Biochemist: The target is the JAB domain-containing protein, possibly one domain of it, and the binder is a nanobody. Each chain is numbered sequentially as shown.

Target: MPQLREYLTPGEERVGFILRSGEIVEVKNVCEKPEEGFEVSGDDLLKHLPEIVGTWHTHPSGSSNLSMEDMAGFLNWPDWEHFIVGQDGVTRYVVSEGDLLVA

Starting nanobody: QVQLVESGGGLVQAGDSLRLACAASGITFLLYVMGWFRQAPGKEREYIARIMPPGGRAYYADSVKGRYTISRDNAKNTAYLQMNSLKPEDTANYYCAAKDAPLSRRPADYPIYWGQGTQVTVSS

Both the structures and the binding effects discussed here are computed inferences, not measurements.

The first design carries L30G and L31F, both in CDR1. In the template, L30 lies against the target's L46 and L49, while L31 touches G42, L45 and W77. What happens?

Structural biologist: Predicted binding is much weaker, so the template is unchanged. Neither new residue is placed reliably, so no new contacts can be read. One plausible factor is that glycine has no side chain to offer the target's leucines, but the two edits aren't separated.

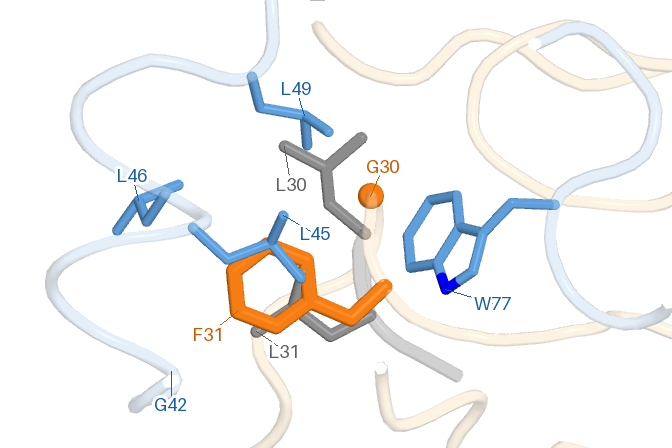
Close-up of L31F and L30G, with the old side chains gray, the new ones orange, and the target's G42, L45, L46, L49 and W77 blue. These views use one predicted model apiece and draw its polar contacts as dashes; a bond that most other predictions lack is treated as absent in the text.

Biochemist: Next come P54I in CDR2 and Y110I in CDR3. P54 rests on the target's W77, and Y110 only grazes E39. How does the pair fare?

Structural biologist: It is predicted to be neutral, and the template stays. I54 keeps W77 and adds L49, while I110 has no steady partner. Elsewhere, the binder's L31 loses G42 and the backbone of P102 loses its hydrogen bond to N76. Swapping one nonpolar side chain for another at 54 probably preserves the fit to W77.

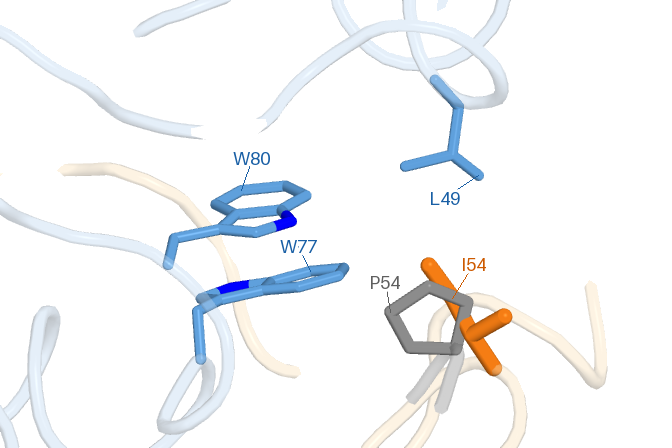
Close-up of P54I, with the target's L49, W77 and W80 drawn.

Biochemist: Now three edits: P53E in CDR2, with S104R and R105K in CDR3. P53 sits on the target's W77. The S104 side chain hydrogen-bonds to the backbone of F38 and touches E39. R105 forms salt bridges with E13 and D70, pairs backbone to backbone with F38, and also contacts G37 and H59.

Structural biologist: The design is predicted to bind much more weakly, and the template holds. None of the three new residues has a dependable position. P53E would put a negative charge near the nonpolar face of W77, which may hurt, though the blame can't be divided among the three.

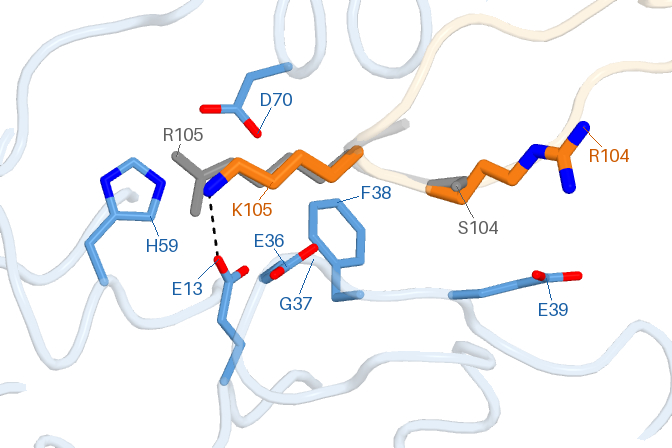
Close-up of R105K and S104R, with the target's E13, E36, G37, F38, E39, H59 and D70 drawn.

Biochemist: The following design combines R57Q in CDR2 with S104D and R106M in CDR3. R57 forms a salt bridge with the target's D79 and hydrogen-bonds to the backbone of P78. S104 has the F38 and E39 contacts already described, and R106 lightly touches F38 and E69.

Structural biologist: Predicted binding is weaker, and nothing is carried forward. The new side chains can't be placed with confidence. Glutamine is uncharged, so losing the charge pair with D79 is a likely contributor, but the other two edits may matter as well.

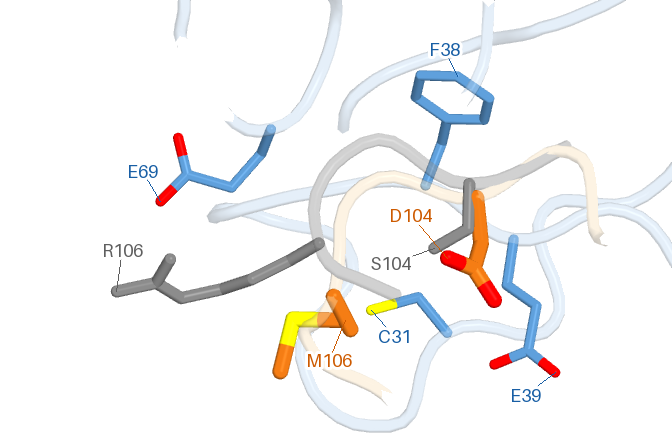
Close-up of S104D and R106M, with the target's C31, F38, E39 and E69 drawn.

Biochemist: Then L30F in CDR1 and L103A in CDR3. L30 still covers L46 and L49 of the target. L103 sits among F38, V40 and T55, and its backbone pairs with that of V40.

Structural biologist: Together they are predicted to be strongly deleterious, so the template remains. The model gives no trustworthy position for either residue. Alanine is much smaller than leucine and probably fills the space beside F38 and V40 poorly, although L30F could also be at fault.

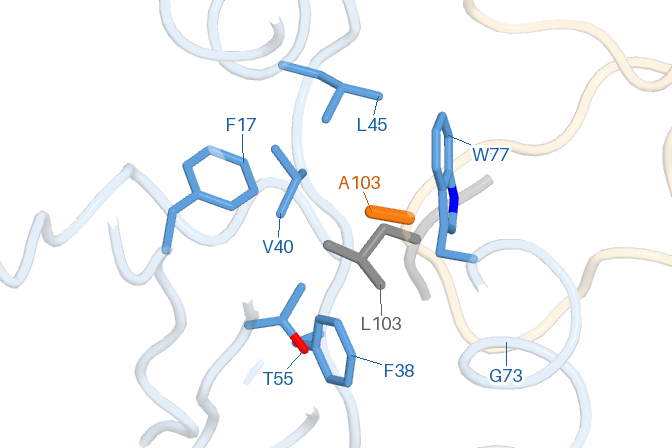
Close-up of L103A, with the target's F17, F38, V40, L45, T55, G73 and W77 drawn.

Biochemist: Two CDR3 edits come next, P102G and R105H. The backbone of P102 hydrogen-bonds to the target's N76, and R105 holds its salt bridges with E13 and D70.

Structural biologist: This design is predicted to bind far more tightly, and both edits enter the template. The backbone of G102 now hydrogen-bonds to W77, and that of A101 switches from W77 to N76. H105 gives up both salt bridges but keeps G37, F38 and the backbone pairing, and it reaches C31. P107 gains G73, while S104 loses its hydrogen bond to F38. The contacts don't explain so large a gain, nor do they show which edit drives it.

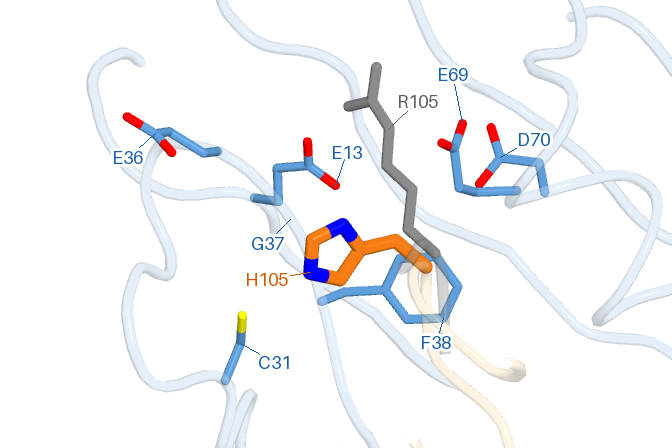
Close-up of R105H, with the target's E13, C31, E36, G37, F38, E69 and D70 drawn.

Biochemist: On that new template, T28P goes into CDR1 and A101W into CDR3. T28 touches the target's L46. A101 nestles against N76 and W77, with its backbone hydrogen-bonded to N76.

Structural biologist: Predicted binding drops sharply, and the template is kept. Neither replacement is positioned reliably. Tryptophan is far bulkier than alanine and may not fit where A101 sits, but T28P is not ruled out as a cause.

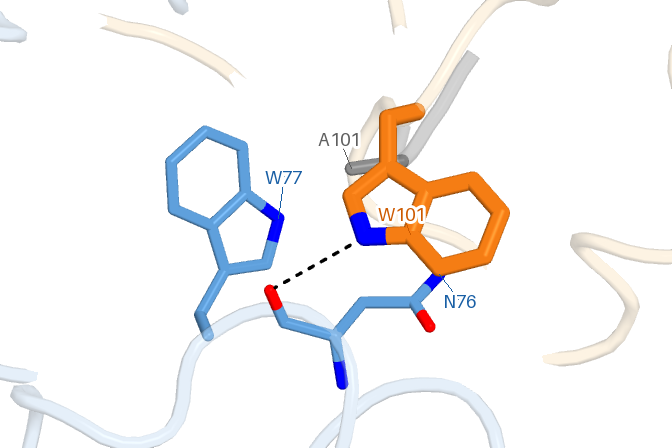
Close-up of A101W, with the target's N76 and W77 drawn.

Biochemist: What about P54T in CDR2 with P107M in CDR3? P54 contacts the target's L49 and W77, and P107 contacts A72 and G73.

Structural biologist: The pair is predicted to be beneficial, and both edits are carried forward. T54 only skims L49, W77 and D79, M107 keeps A72 and G73, and L103 lets go of L45. With contacts this similar or lighter, the structure offers no clear reason for the gain.

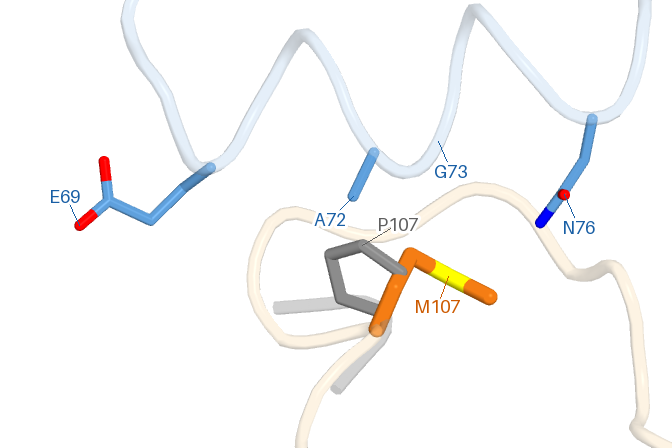
Close-up of P107M, with the target's E69, A72, G73 and N76 drawn.

Biochemist: The next design has L30S and A101T. L30 now makes only light contact with the target's L46, L49 and W77, while A101 still meets N76 and W77 and keeps its backbone hydrogen bond to N76.

Structural biologist: It is predicted to bind much more weakly, leaving the template as it was. S30 skims the same three residues. T101 still touches N76 and W77 but loses the backbone hydrogen bond, even as L31 gains L45 and W77. Polar serine probably suits the leucines less well than leucine does, though A101T may share the blame.

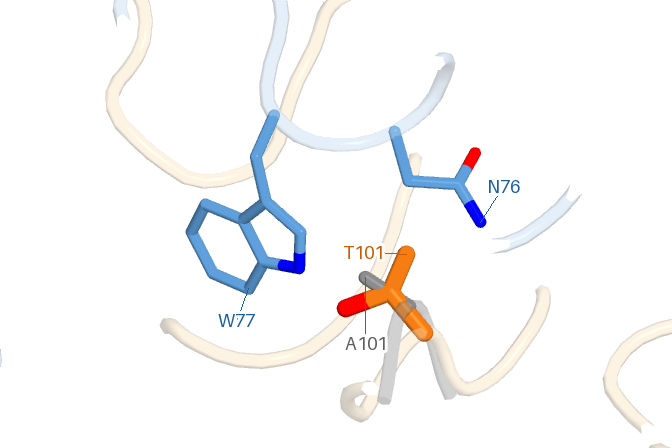
Close-up of A101T, with the target's N76 and W77 drawn.

Biochemist: L31F returns, this time with S104D. In the current template L31 touches the target's G42, and S104 touches E39.

Structural biologist: The combination is predicted to be strongly deleterious, so neither edit is kept. Both residues lack a reliable position. Aspartate would bring a negative charge close to the like-charged E39, a plausible penalty, but L31F may contribute.

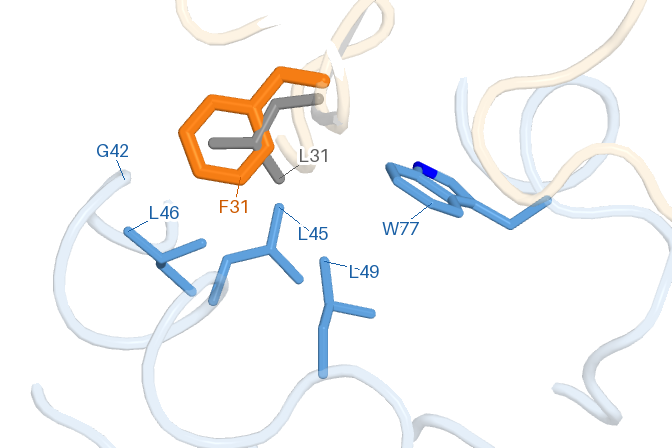
Close-up of L31F, with the target's G42, L45, L46, L49 and W77 drawn.

Biochemist: M52K in CDR2 is paired with L103I in CDR3. M52 lies on the target's N76 and P78. L103 keeps its place by F38, V40 and T55, including the backbone pairing with V40.

Structural biologist: Predicted binding is much weaker, and the template stands. Yet K52 keeps both neighbors and adds a hydrogen bond to N76, and I103 trades T55 for F17 and L45 while holding the backbone pairing. L31 also gains L45. Against that, G102 loses its backbone hydrogen bond to W77, A101's moves from N76 to W77, and M107 leaves G73. These mixed changes don't account for so large a loss.

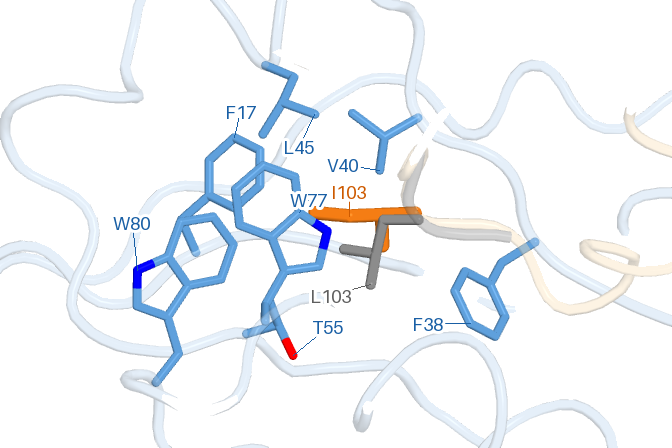
Close-up of L103I, with the target's F17, F38, V40, L45, T55, W77 and W80 drawn.

Biochemist: Consider L31I, R57S and Y110E together. L31 touches the target's G42, R57 contacts P78 and forms the salt bridge with D79, and Y110 now hydrogen-bonds to E39.

Structural biologist: The trio is predicted to bind much more weakly, and the template doesn't move. I31 shifts to L45, L46 and W77, S57 hydrogen-bonds to D79, and E110 finds no steady partner. Serine can't replace arginine's positive charge opposite D79, which probably costs something, although all three edits changed at once.

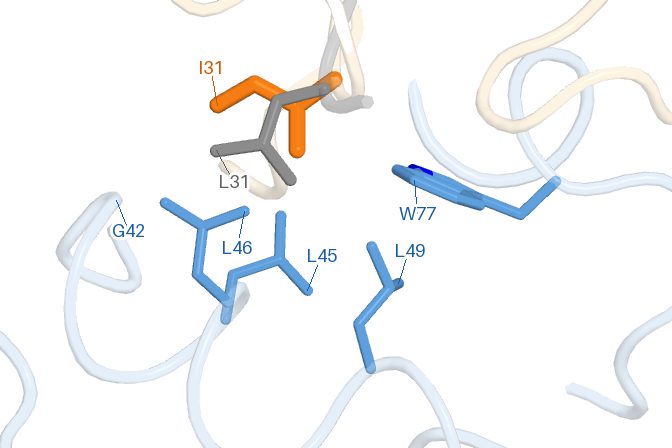
Close-up of L31I, with the target's G42, L45, L46, L49 and W77 drawn.

Biochemist: Two CDR2 edits follow, P53F and Y59R. P53 rests on the target's W77, and Y59 on G98.

Structural biologist: They are predicted to be strongly deleterious as a pair, and the template is retained. F53 covers W77 and L49, and L31 picks up L45, but R59 now only brushes G98. That weakened contact is the one visible loss, too little to explain the result or to single out an edit.

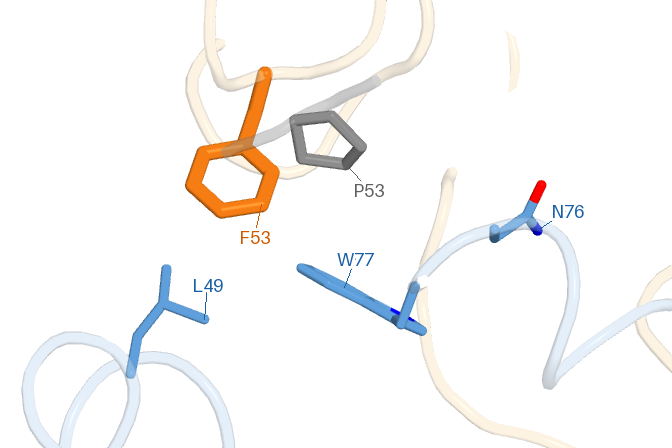
Close-up of P53F, with the target's L49, N76 and W77 drawn.

Biochemist: P53M and L103M bring methionine to both loops. P53 is on the target's W77, and L103 is among F38, V40 and T55.

Structural biologist: Predicted binding is again much weaker, so the template persists. M53 touches N76 and W77, M103 adds F17 to its old neighbors, and L31 gains L45 and W77. However, A101 loses its packing against W77, its backbone hydrogen bond moves from N76 to W77, and G102 loses its own to W77. The disturbed CDR3 backbone may matter more than the added side-chain contact.

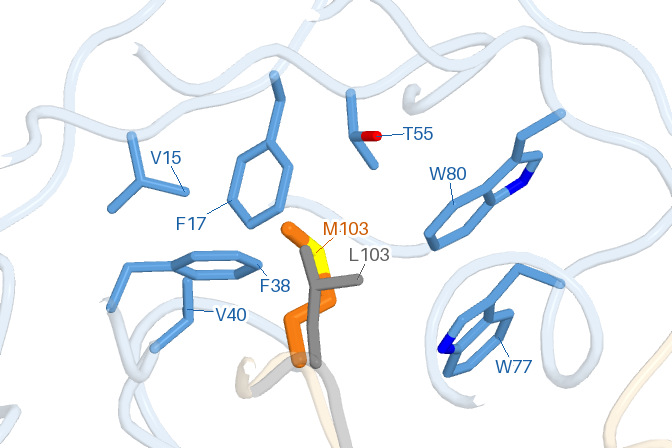
Close-up of L103M, with the target's V15, F17, F38, V40, T55, W77 and W80 drawn.

Biochemist: Now L31M in CDR1 and G102L in CDR3. L31 touches the target's G42, and the backbone of G102 hydrogen-bonds to W77.

Structural biologist: This design is predicted to bind far more weakly, and the template is untouched. M31 moves to L45, and L102 lands on E39 without the old hydrogen bond. A101's backbone turns from N76 to W77, and M107 loses G73. Nonpolar leucine is a poor match for charged E39, a possible factor, though L31M is not cleared.

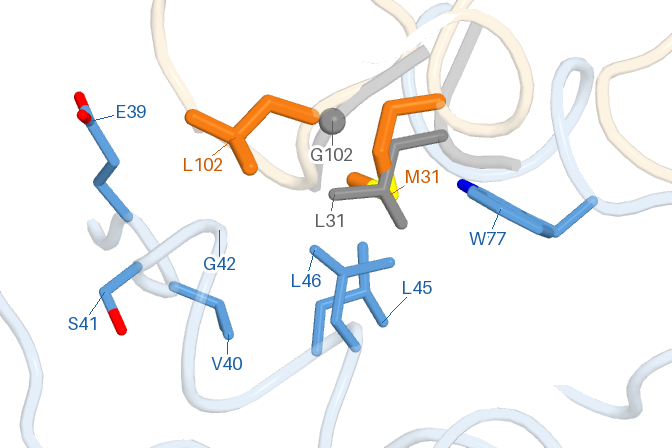
Close-up of L31M and G102L, with the target's E39, V40, S41, G42, L45, L46 and W77 drawn.

Biochemist: Three edits shorten side chains: P53A, S104G and M107A. P53 contacts the target's W77, S104 contacts E39, and M107 contacts A72 and G73.

Structural biologist: Predicted binding is stronger, and all three join the template. A53 stays on W77, A107 keeps A72, and G104 just grazes F38, E39 and E69. The backbones of A101 and G102 swap hydrogen-bond partners, to W77 and N76 respectively, and that of H105 gains one to E39. L103 loses its backbone pairing with V40. Small side chains evidently suffice in this model, but the gain can't be assigned to any one edit.

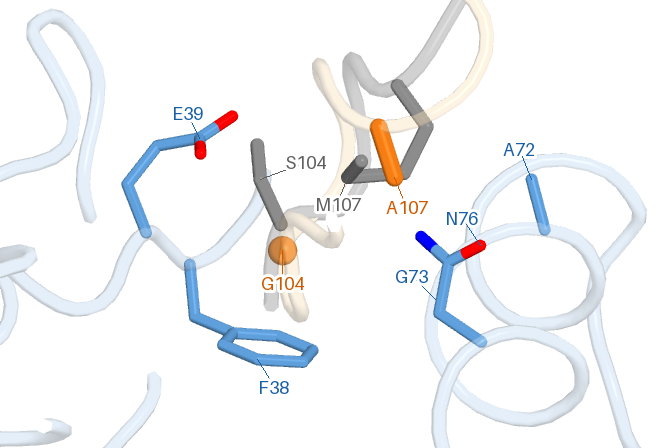
Close-up of M107A and S104G, with the target's F38, E39, A72, G73 and N76 drawn.

Biochemist: On the updated template, L31Y, A53D and Y59I are combined. L31 touches the target's G42 and L45, A53 touches W77, and Y59 lightly meets P78 and G98.

Structural biologist: The set is predicted to be strongly deleterious, and the template is kept. No new residue is placed dependably. A53D would set a negative charge by W77's nonpolar surface, a likely mismatch, but the other edits can't be excluded.

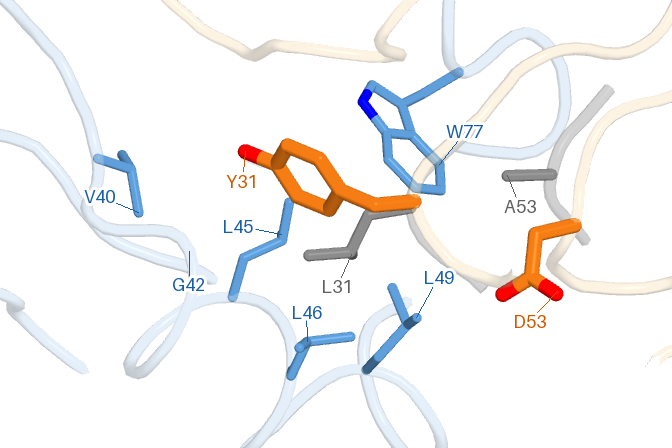
Close-up of L31Y and A53D, with the target's V40, G42, L45, L46, L49 and W77 drawn.

Biochemist: And G104H with A108G, both in CDR3? G104 grazes the target's F38, E39 and E69, and A108 grazes A72.

Structural biologist: Predicted binding is much weaker, so neither is adopted. H104 settles on E39, G108 still grazes A72, L31 gains L46, and L103 recovers its backbone pairing with V40. But backbone hydrogen bonds disappear from G102 to N76 and from H105 and R106 to E39. Those losses probably outweigh the gains, with the two edits unseparated.

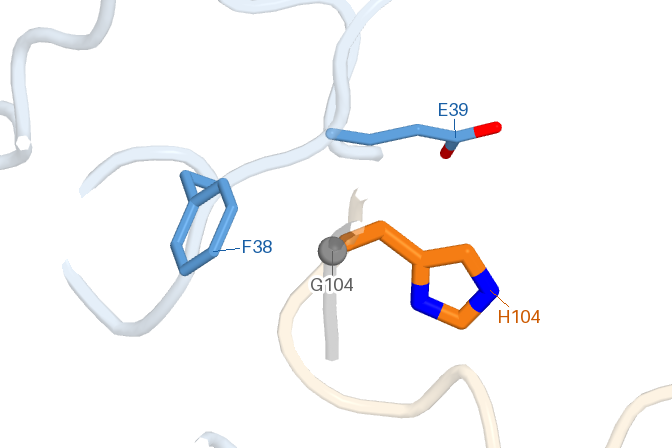
Close-up of G104H, with the target's F38 and E39 drawn.

Biochemist: Which design stands at the end?

Structural biologist: The template with P53A, P54T, P102G, S104G, R105H and P107A relative to the start. It is predicted to bind far more tightly than the starting nanobody.

Final nanobody: QVQLVESGGGLVQAGDSLRLACAASGITFLLYVMGWFRQAPGKEREYIARIMATGGRAYYADSVKGRYTISRDNAKNTAYLQMNSLKPEDTANYYCAAKDAGLGHRAADYPIYWGQGTQVTVSS

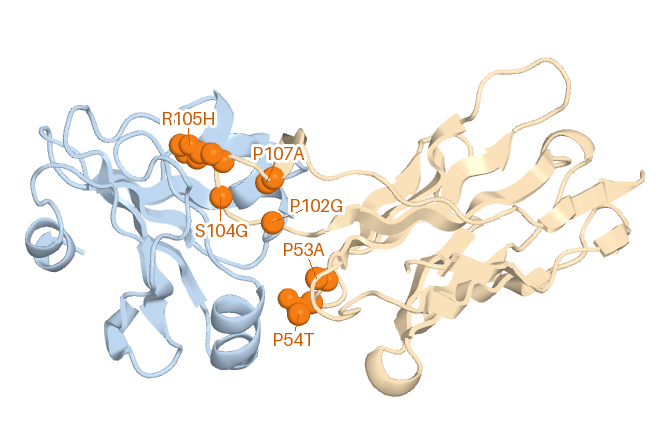
The whole final complex, with the target pale blue, the binder pale orange, and the side chains that differ from the start shown as orange spheres.

Biochemist: So what does this target want from a binder?

Structural biologist: The predictions favor nonpolar side chains at 30 and 31 facing the target's helix residues L45 and L46, with leucine the safest choice at both. They also favor leucine at 103, beside F38, V40 and T55. Alanine, isoleucine and methionine there all appear in weaker designs, though never alone.

In CDR2, keep R57 for its charge pairing with D79; both uncharged replacements come in weaker designs. Position 53 favors something small and nonpolar against W77, such as proline or alanine. Acidic, phenylalanine and methionine versions all fare worse in combination. Position 54 is more forgiving: isoleucine is in a neutral pair and threonine in a better one.

In CDR3, small residues are favored at 101, 102 and 104, where backbone hydrogen bonds to N76, W77 and E39 cluster nearby. Avoid bulk there, and avoid acids at 104, close to E39. Histidine at 105 arrives with the largest predicted gain, shared with P102G, so arginine's salt bridges seem dispensable. Position 107 accepts methionine or alanine. Since most edits came in groups, these are leanings to test one at a time.